The target was a ChrR-like cupin domain-containing protein from Actinomycetes, possibly a single domain of it.

Target sequence: MTPPSTSPATSTEDYVGAPLPTLFTGMPGLSFAPQELVFQPVVADGRTQAEMAPLYTVAQTGENGPAAAVMHYLPGAKAPSHLHPGFELIYVLSGELETDDGVYAAGSLLVMPPNSVHAPRSPKGCVGLVVWERPVQVV

Starting nanobody, numbered sequentially along the chain: EVQLVESGGGLVQAGGSLGLSCSASGLTLSTNLNGWYRQAPGKQREFVARIDSGGSTDYADTVKGRFTISRDNAKNTVYLQMNSLKPEDTAVYYCSSLTAFPYWYWGQGTLVTVSS

Predicted starting complex, target first:
């Protein structure tokens, strides 16, 4: 495997006007080091359900644009029920993600098609890579 | 529970003015992309106005110069001031808030009827 050569931090001229990429070089677990990613709380119903490290957001891509994040669902977390206007990919990195269709452990890749609805939850907690083609609509 | 609650809708004469407000609970509006959308009978929901976390605003061409979106962070409330109203502005107006995560929350809507 080629080392991470796509982000050589040796010349500032290569990155003038753009930030260096955020690197995540370890295998994440439920206890991975937070200093490698900047996590923000995801608060719903007056409590923190998850922590989210945005990779890119609608602030950069537009109101109907794509987003991606590493999500750390805390034990007992529940996401609100939401509709997918576009595809959503969820790759479970550690722990377990639960949906109405099953329980998905690390290594699972879920693809949510357009017009589907789900309310994922994580009784034991999990970490996942989530990629949204478009913002989801809370229902 | 997250709620967005619109108020201020009603019947108004063409050429008149109306102010809408949207109060949020369970959600902090100041960090979100907040917007107003409207849906007339038999039509698709359409964008009206939005305000981002930095306070930058954007408007549909059909309302530019007549409508103003603003936000009061201390009251966790977004406003839409509508001036020079036309019968074509008749619609149910929906408040929205889009988080960075990216969850799009919607209110139940408030009816604005502009009579000629």
């Amino acid at each position: 495997m080629t080392p991470p050569s796509t982000s050589p931090a040796t010349s500032t001229e290569d990155y003038v006007g753009a930030p260096l990429p955020t690197l995540f070089t370890g295998m994440p677990g439920l206890s991975f080091a937070p200093q490698e990613l900047v996590f923000q709380p995801v608060v719903a119903d007056g409590r923190t359900q998850a922590e989210m490290a945005p990779l890119y957001t609608v602030a950069q891509t537009g109101e109907n644009g794509p987003a991606a994040a590493v999500m750390h669902y805390l034990p007992g977390a529940k996401a609100p029920s939401h509709l997918h206007p576009g595809f959503e990919l969820i790759y479970v990195l550690s722990g377990e993600l639960e949906t109405d269709d099953g329980v998905y452990a690390a290594g699972s890749l879920l693809v949510m098609p357009p017009n589907s609805v789900h309310a994922p939850r994580s009784p034991k907690g999990c970490v996942g890579l989530v990629v949204w083609e478009r913002p989801v609509q809370v229902v | 529970e997250v709620q967005l609650v619109e108020s201020g809708g009603g019947l108004v004469q063409a050429g008149g003015s109306l102010g809408l407000s949207c109060s949020a609970s369970g959600l902090t509006l100041s960090t979100n992309l907040n917007g107003w959308y409207r849906q007339a009978p038999g039509k698709q929901r359409e964008f009206v106005a939005r305000i981002d976390s930095g306070g930058s605003t954007d408007y549909a061409d059909t309302v530019k110069g007549r409508f103003t979106i603003s936000r009061d962070n201390a009251k966790n409330t977004v406003y839409l001031q509508m001036n020079s109203l036309k019968p074509e502005d008749t619609a149910v107006y929906y408040c929205s808030s889009l988080t960075a995560f990216p969850y799009w929350y919607w209110g139940q809507g408030t009816l604005v009827t502009v009579s000629s």

All structures and effects here came from comparing computed models of the complex, and none was measured.

## Design 1

With F101I/W104K, the nanobody was predicted to grip the target about as well as the starting design, which remained the baseline. In CDR3, I101 kept the phenylalanine's contacts with target V42 and M52 and also reached M71 and W132. K104 traded the tryptophan's packing against target E63 and N64 for a salt bridge to E63, while its backbone stayed hydrogen-bonded to target V136 and V138. Neither position seemed to need an aromatic ring.

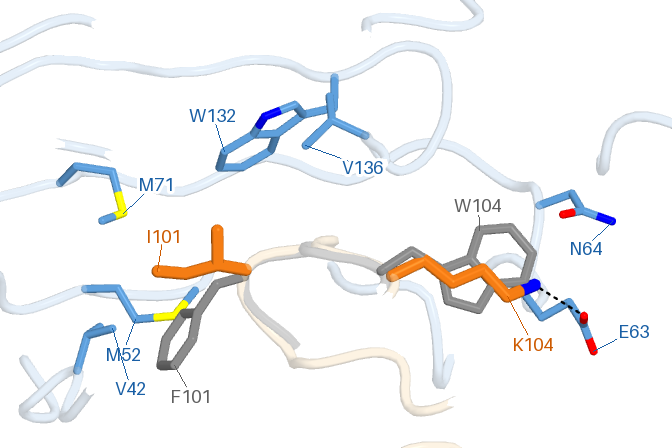
F101I/W104K near target V42, M52, E63 and W132, with old side chains in gray, new ones in orange and target residues in blue. Here and below, any dashes link polar atoms that lie close in one sampled model; the text counts only contacts that most of the models share.

## Design 2

Variant L98D/Y105A was predicted to be strongly affinity-lowering and was set aside. In the baseline, CDR3 residue L98 lay against target V58, E63 and P135, and Y105 covered target V138. The variant could not be placed reliably, so its contacts were unknown. An aspartate would face both nonpolar surface and the like charge of E63, and alanine would leave V138 uncovered, so either change could have been responsible.

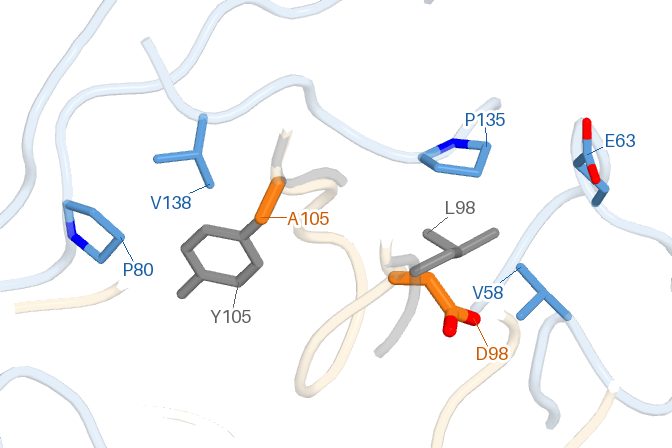
L98D/Y105A laid onto the baseline pose, with target V58, E63, P135 and V138.

## Design 3

Changed by W104V/Y105L, the nanobody was expected to bind much less strongly than the baseline, and no dependable arrangement of the complex emerged. Both replacements were hydrophobic but smaller. Valine probably could not reach target E63 and N64 as tryptophan had, and leucine lacked the flat face that tyrosine had offered to target V138.

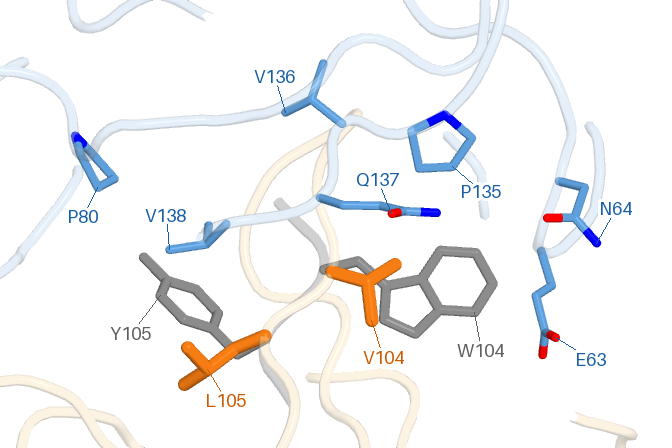
W104V/Y105L laid onto the baseline pose, with target E63, N64 and V138.

## Design 4

With L98I/Y105N, the predicted grip was far worse, and the binding mode became uncertain. Isoleucine kept leucine's size but branches closer to the backbone, which may have altered the fit against target V58 and P135. Asparagine, small and polar, seemed a poor partner for target V138. Because the ring at binder position 105 was lost too, the isoleucine could not be judged alone.

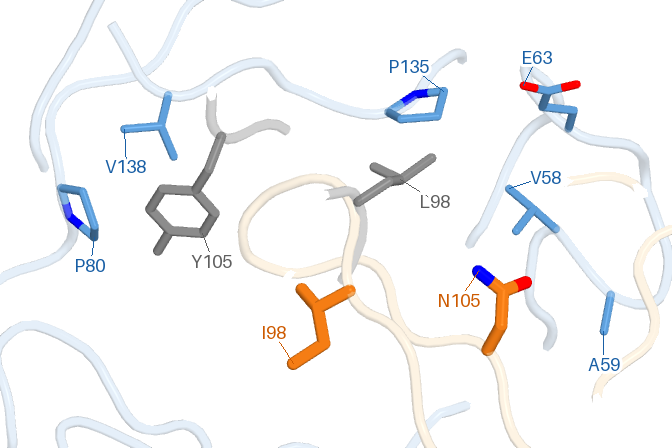
L98I/Y105N beside target V58, E63, P135 and V138.

## Design 5

Variant L33R/P102L came out as sharply affinity-lowering in the prediction, with no trustworthy placement on the target. L33, in CDR1, had touched target E63, where arginine might seem complementary, but binder R50 already paired with that carboxylate. P102, in CDR3, had nestled against target A67, W132 and P135 while its backbone hydrogen-bonded to target V136. Leucine may have been too bulky there.

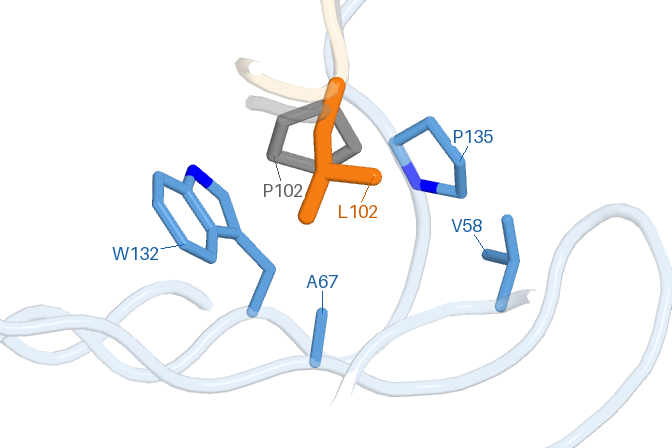
P102L among target V58, A67, W132 and P135.

## Design 6

After S56T/W104F, the nanobody was computed to bind about as strongly as the baseline, which stayed in place. Position 56, in CDR2, had no lasting contact with the target before or after. F104 kept the backbone hydrogen bonds and the contact with target E63, and leaned on target P135 and Q137 instead of N64. Binder W106 also gained a hydrogen bond to Q137, but the rearrangement brought no clear benefit.

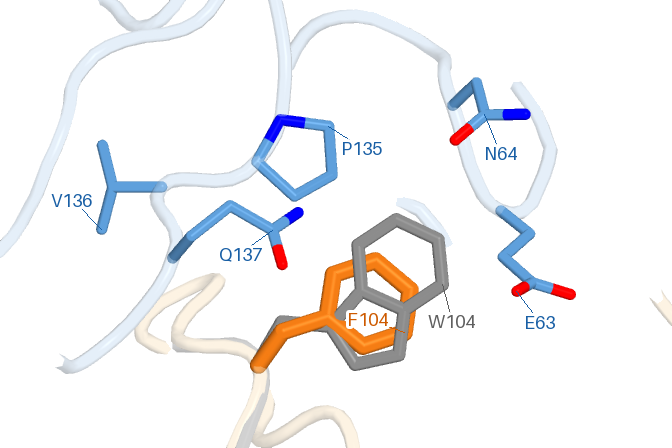
W104F beside target E63, N64, P135 and Q137.

## Design 7

With F101M/P102F, the modelled grip was much weaker, and the nanobody had no well-defined position. Methionine was a plausible partner for target V42 and M52, where isoleucine had been accepted. Suspicion fell more on the phenylalanine, a large ring in the space that proline had filled against target A67 and W132, although the two changes were not separated.

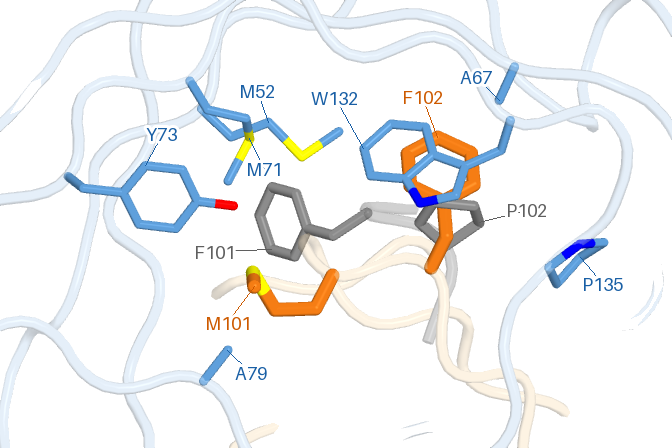
F101M/P102F with target M52, A67, M71, W132 and P135.

## Design 8

Variant L98Q/P102E was predicted to lower affinity severely, and its contacts could not be read with confidence. Both original residues had rested against target P135, with V58 beside the leucine and A67 and W132 beside the proline. An amide and a carboxylate would probably pay to shed water on this largely nonpolar patch and gain little in return.

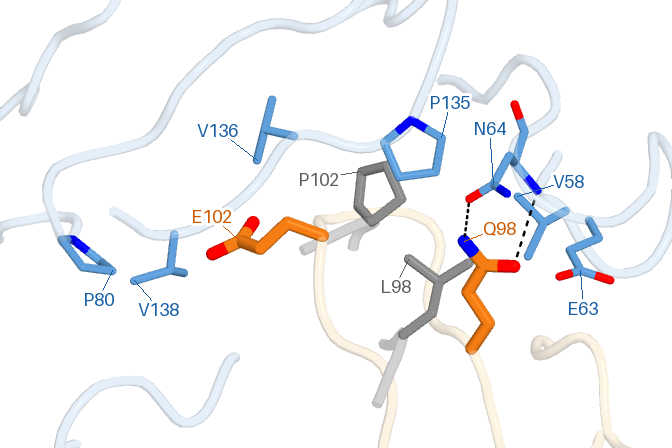
L98Q/P102E with target V58, E63, P135 and V136.

## Design 9

Carrying P102A/Y105W, the nanobody was expected to bind about as strongly as before, so the baseline was kept. A102 retained target W132 and the backbone hydrogen bond to V136 but lost A67 and P135. W105 still covered target V138, added P80 and D45, and hydrogen-bonded to the D45 backbone. Binder T99 and F101 also met D45, while binder E1 lost its hydrogen bond there.

Gains and losses may have cancelled. Still, the result suggested that a small residue at 102 and an aromatic at 105 were enough to preserve the interface.

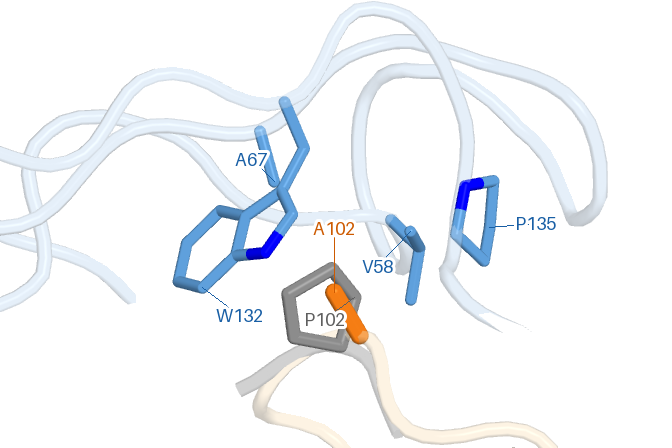
P102A among target V58, A67, W132 and P135.

## Design 10

With R50W/T99L, the predicted grip fell off steeply, leaving no credible model of the complex. R50, in CDR2, had formed a salt bridge to target E63, which tryptophan could not replace. T99, in CDR3, had only grazed target V58, and leucine may have crowded it. The missing charge was the more obvious explanation, though it was not tested alone.

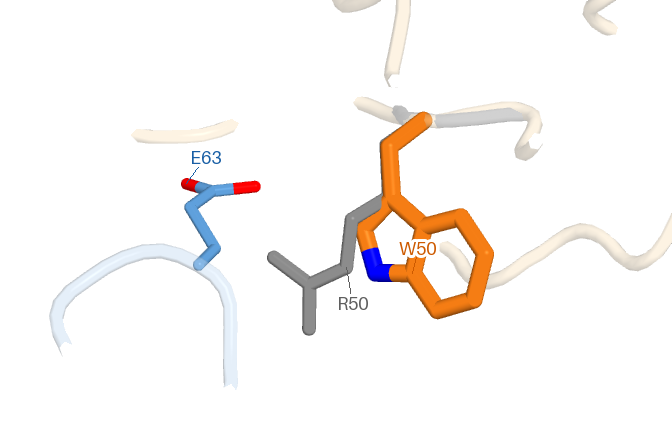
R50W laid onto the baseline pose, beside target E63.

## Design 11

Variant A100T/Y103V was modelled as strongly affinity-lowering, and its placement was unreliable. In CDR3, A100 had only brushed target M52 and T57, whereas Y103 had spread across target P80, V136 and V138. Valine could hardly span that surface, so the lost ring seemed the likelier cause, with threonine's share unknown.

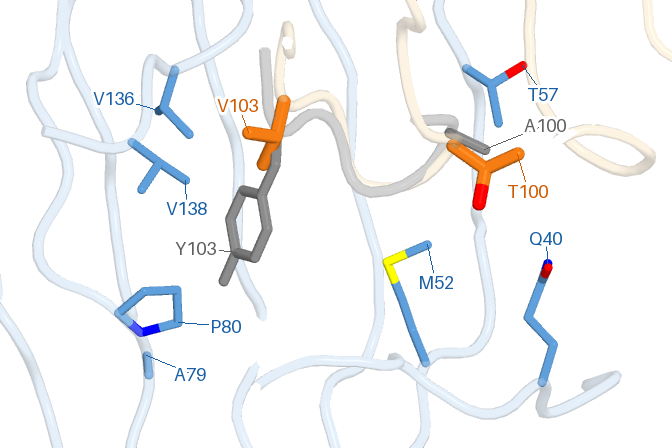
A100T/Y103V with target M52, T57, P80, V136 and V138.

## Design 12

Changed by L33K/W104S, the nanobody was predicted to bind far less strongly, again without a settled binding mode. Like the earlier arginine, lysine at 33 replaced a nonpolar contact with target E63 by a positive charge where binder R50 already supplied one. Serine at 104, like valine, was probably too short to reach E63 as tryptophan, phenylalanine and lysine had.

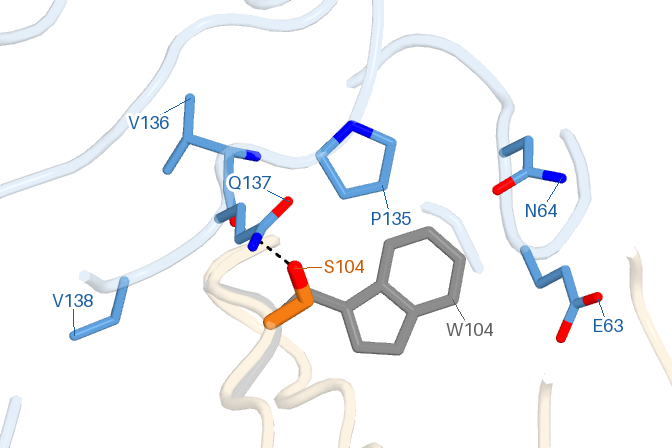
W104S beside target E63, N64, P135 and Q137.

## Design 13

With A100L/F101N, the nanobody was predicted to grip the target better, and this became the new baseline. L100 made full contact with target M52 and T57, which alanine had scarcely reached. N101, though polar, kept target V42 and M52 and added M71. Binder W104 also came against target Q137, and binder W106 hydrogen-bonded to it. Filling the space at 100 was an appealing explanation, but the credit belonged to the pair.

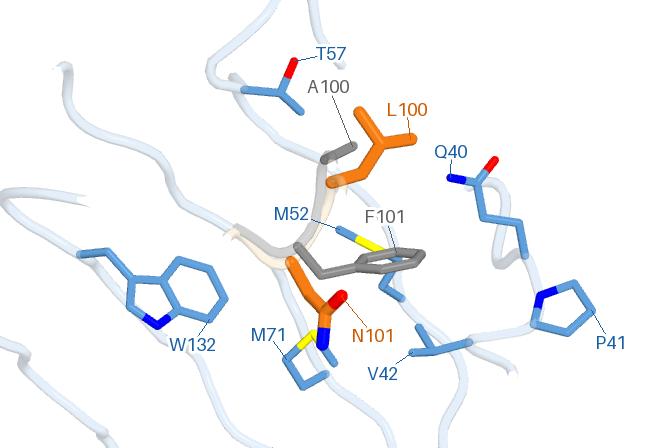
A100L/F101N with target V42, M52, T57 and M71.

## Design 14

Variant L98F/L100S was computed to be heavily affinity-lowering against the new baseline and was dropped. It gave no convincing complex to inspect. Serine would give up the leucine's newly gained packing against target M52 and T57, and phenylalanine may have fitted poorly among target V58, E63 and P135. Every replacement of binder L98 had fared badly, though always alongside another change.

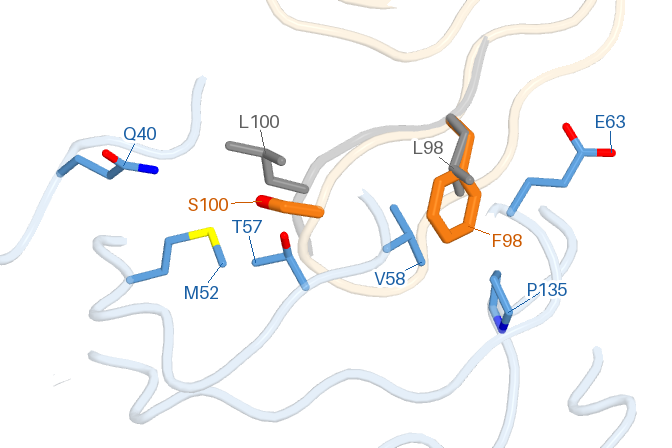
L98F/L100S laid onto the baseline pose, with target M52, T57, V58, E63 and P135.

## Design 15

After T99G/W104R, the nanobody was expected to bind more strongly than the baseline, and both changes were kept. R104 exchanged tryptophan's packing against target E63, P135 and Q137 for hydrogen bonds to N64 and the E63 backbone, while its own backbone stayed paired with target V136 and V138. A long hydrogen-bond donor plausibly suited this polar loop. G99 only skimmed target V58, as threonine had, so contacts did not explain any part it played. Binder N101 lost its contact with target M71.

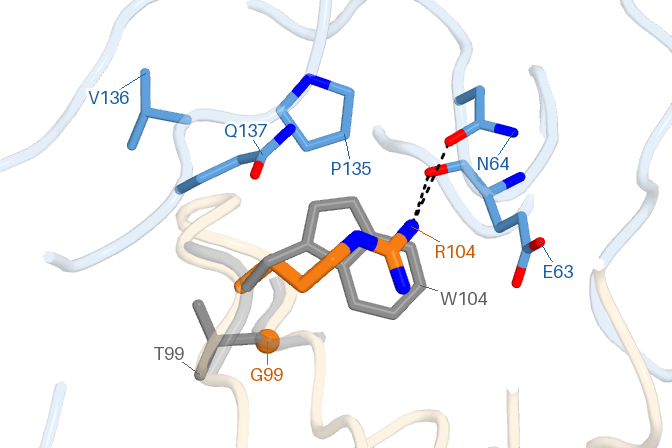
T99G/W104R with target E63, N64, P135 and Q137.

## What the target wants

The best design was design 15, carrying T99G/A100L/F101N/W104R. Its predicted binding was far better than that of the start, although the modelled interface was only moderately certain.

Final sequence: EVQLVESGGGLVQAGGSLGLSCSASGLTLSTNLNGWYRQAPGKQREFVARIDSGGSTDYADTVKGRFTISRDNAKNTVYLQMNSLKPEDTAVYYCSSLGLNPYRYWGQGTLVTVSS

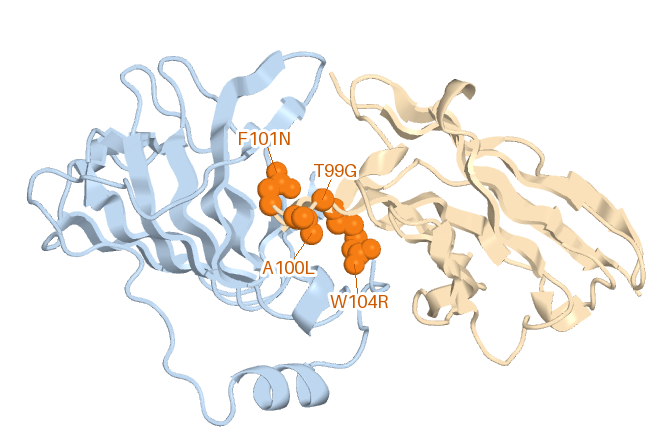
The final complex, with the target in pale blue, the nanobody in pale orange and the side chains that differ from the start as orange spheres.

The predictions favored a CDR3 whose backbone, at 102 and 104, paired with the target strand at V136 and V138. Around that pairing they favored leucine at 98 against target V58 and P135, leucine at 100 against M52 and T57, and a compact proline or alanine at 102 against W132. Aromatics suited binder positions 103 and 105, over target V138, with Y103 also hydrogen-bonding to target H82 in the final model. Position 101 accepted phenylalanine, isoleucine or asparagine, and 99 accepted threonine or glycine.

The target's E63–N64 loop favored polar partners: the salt bridge from binder R50, a hydrogen bond from framework Y37, and a side chain with reach at 104, where the best design had arginine.

The predictions argued against replacing binder L98 or R50, adding positive charge at 33, putting bulk or charge at 102, shortening 104 to valine or serine, and removing the rings at 103 or 105. Since the changes always came in pairs, each of these preferences remained an inference.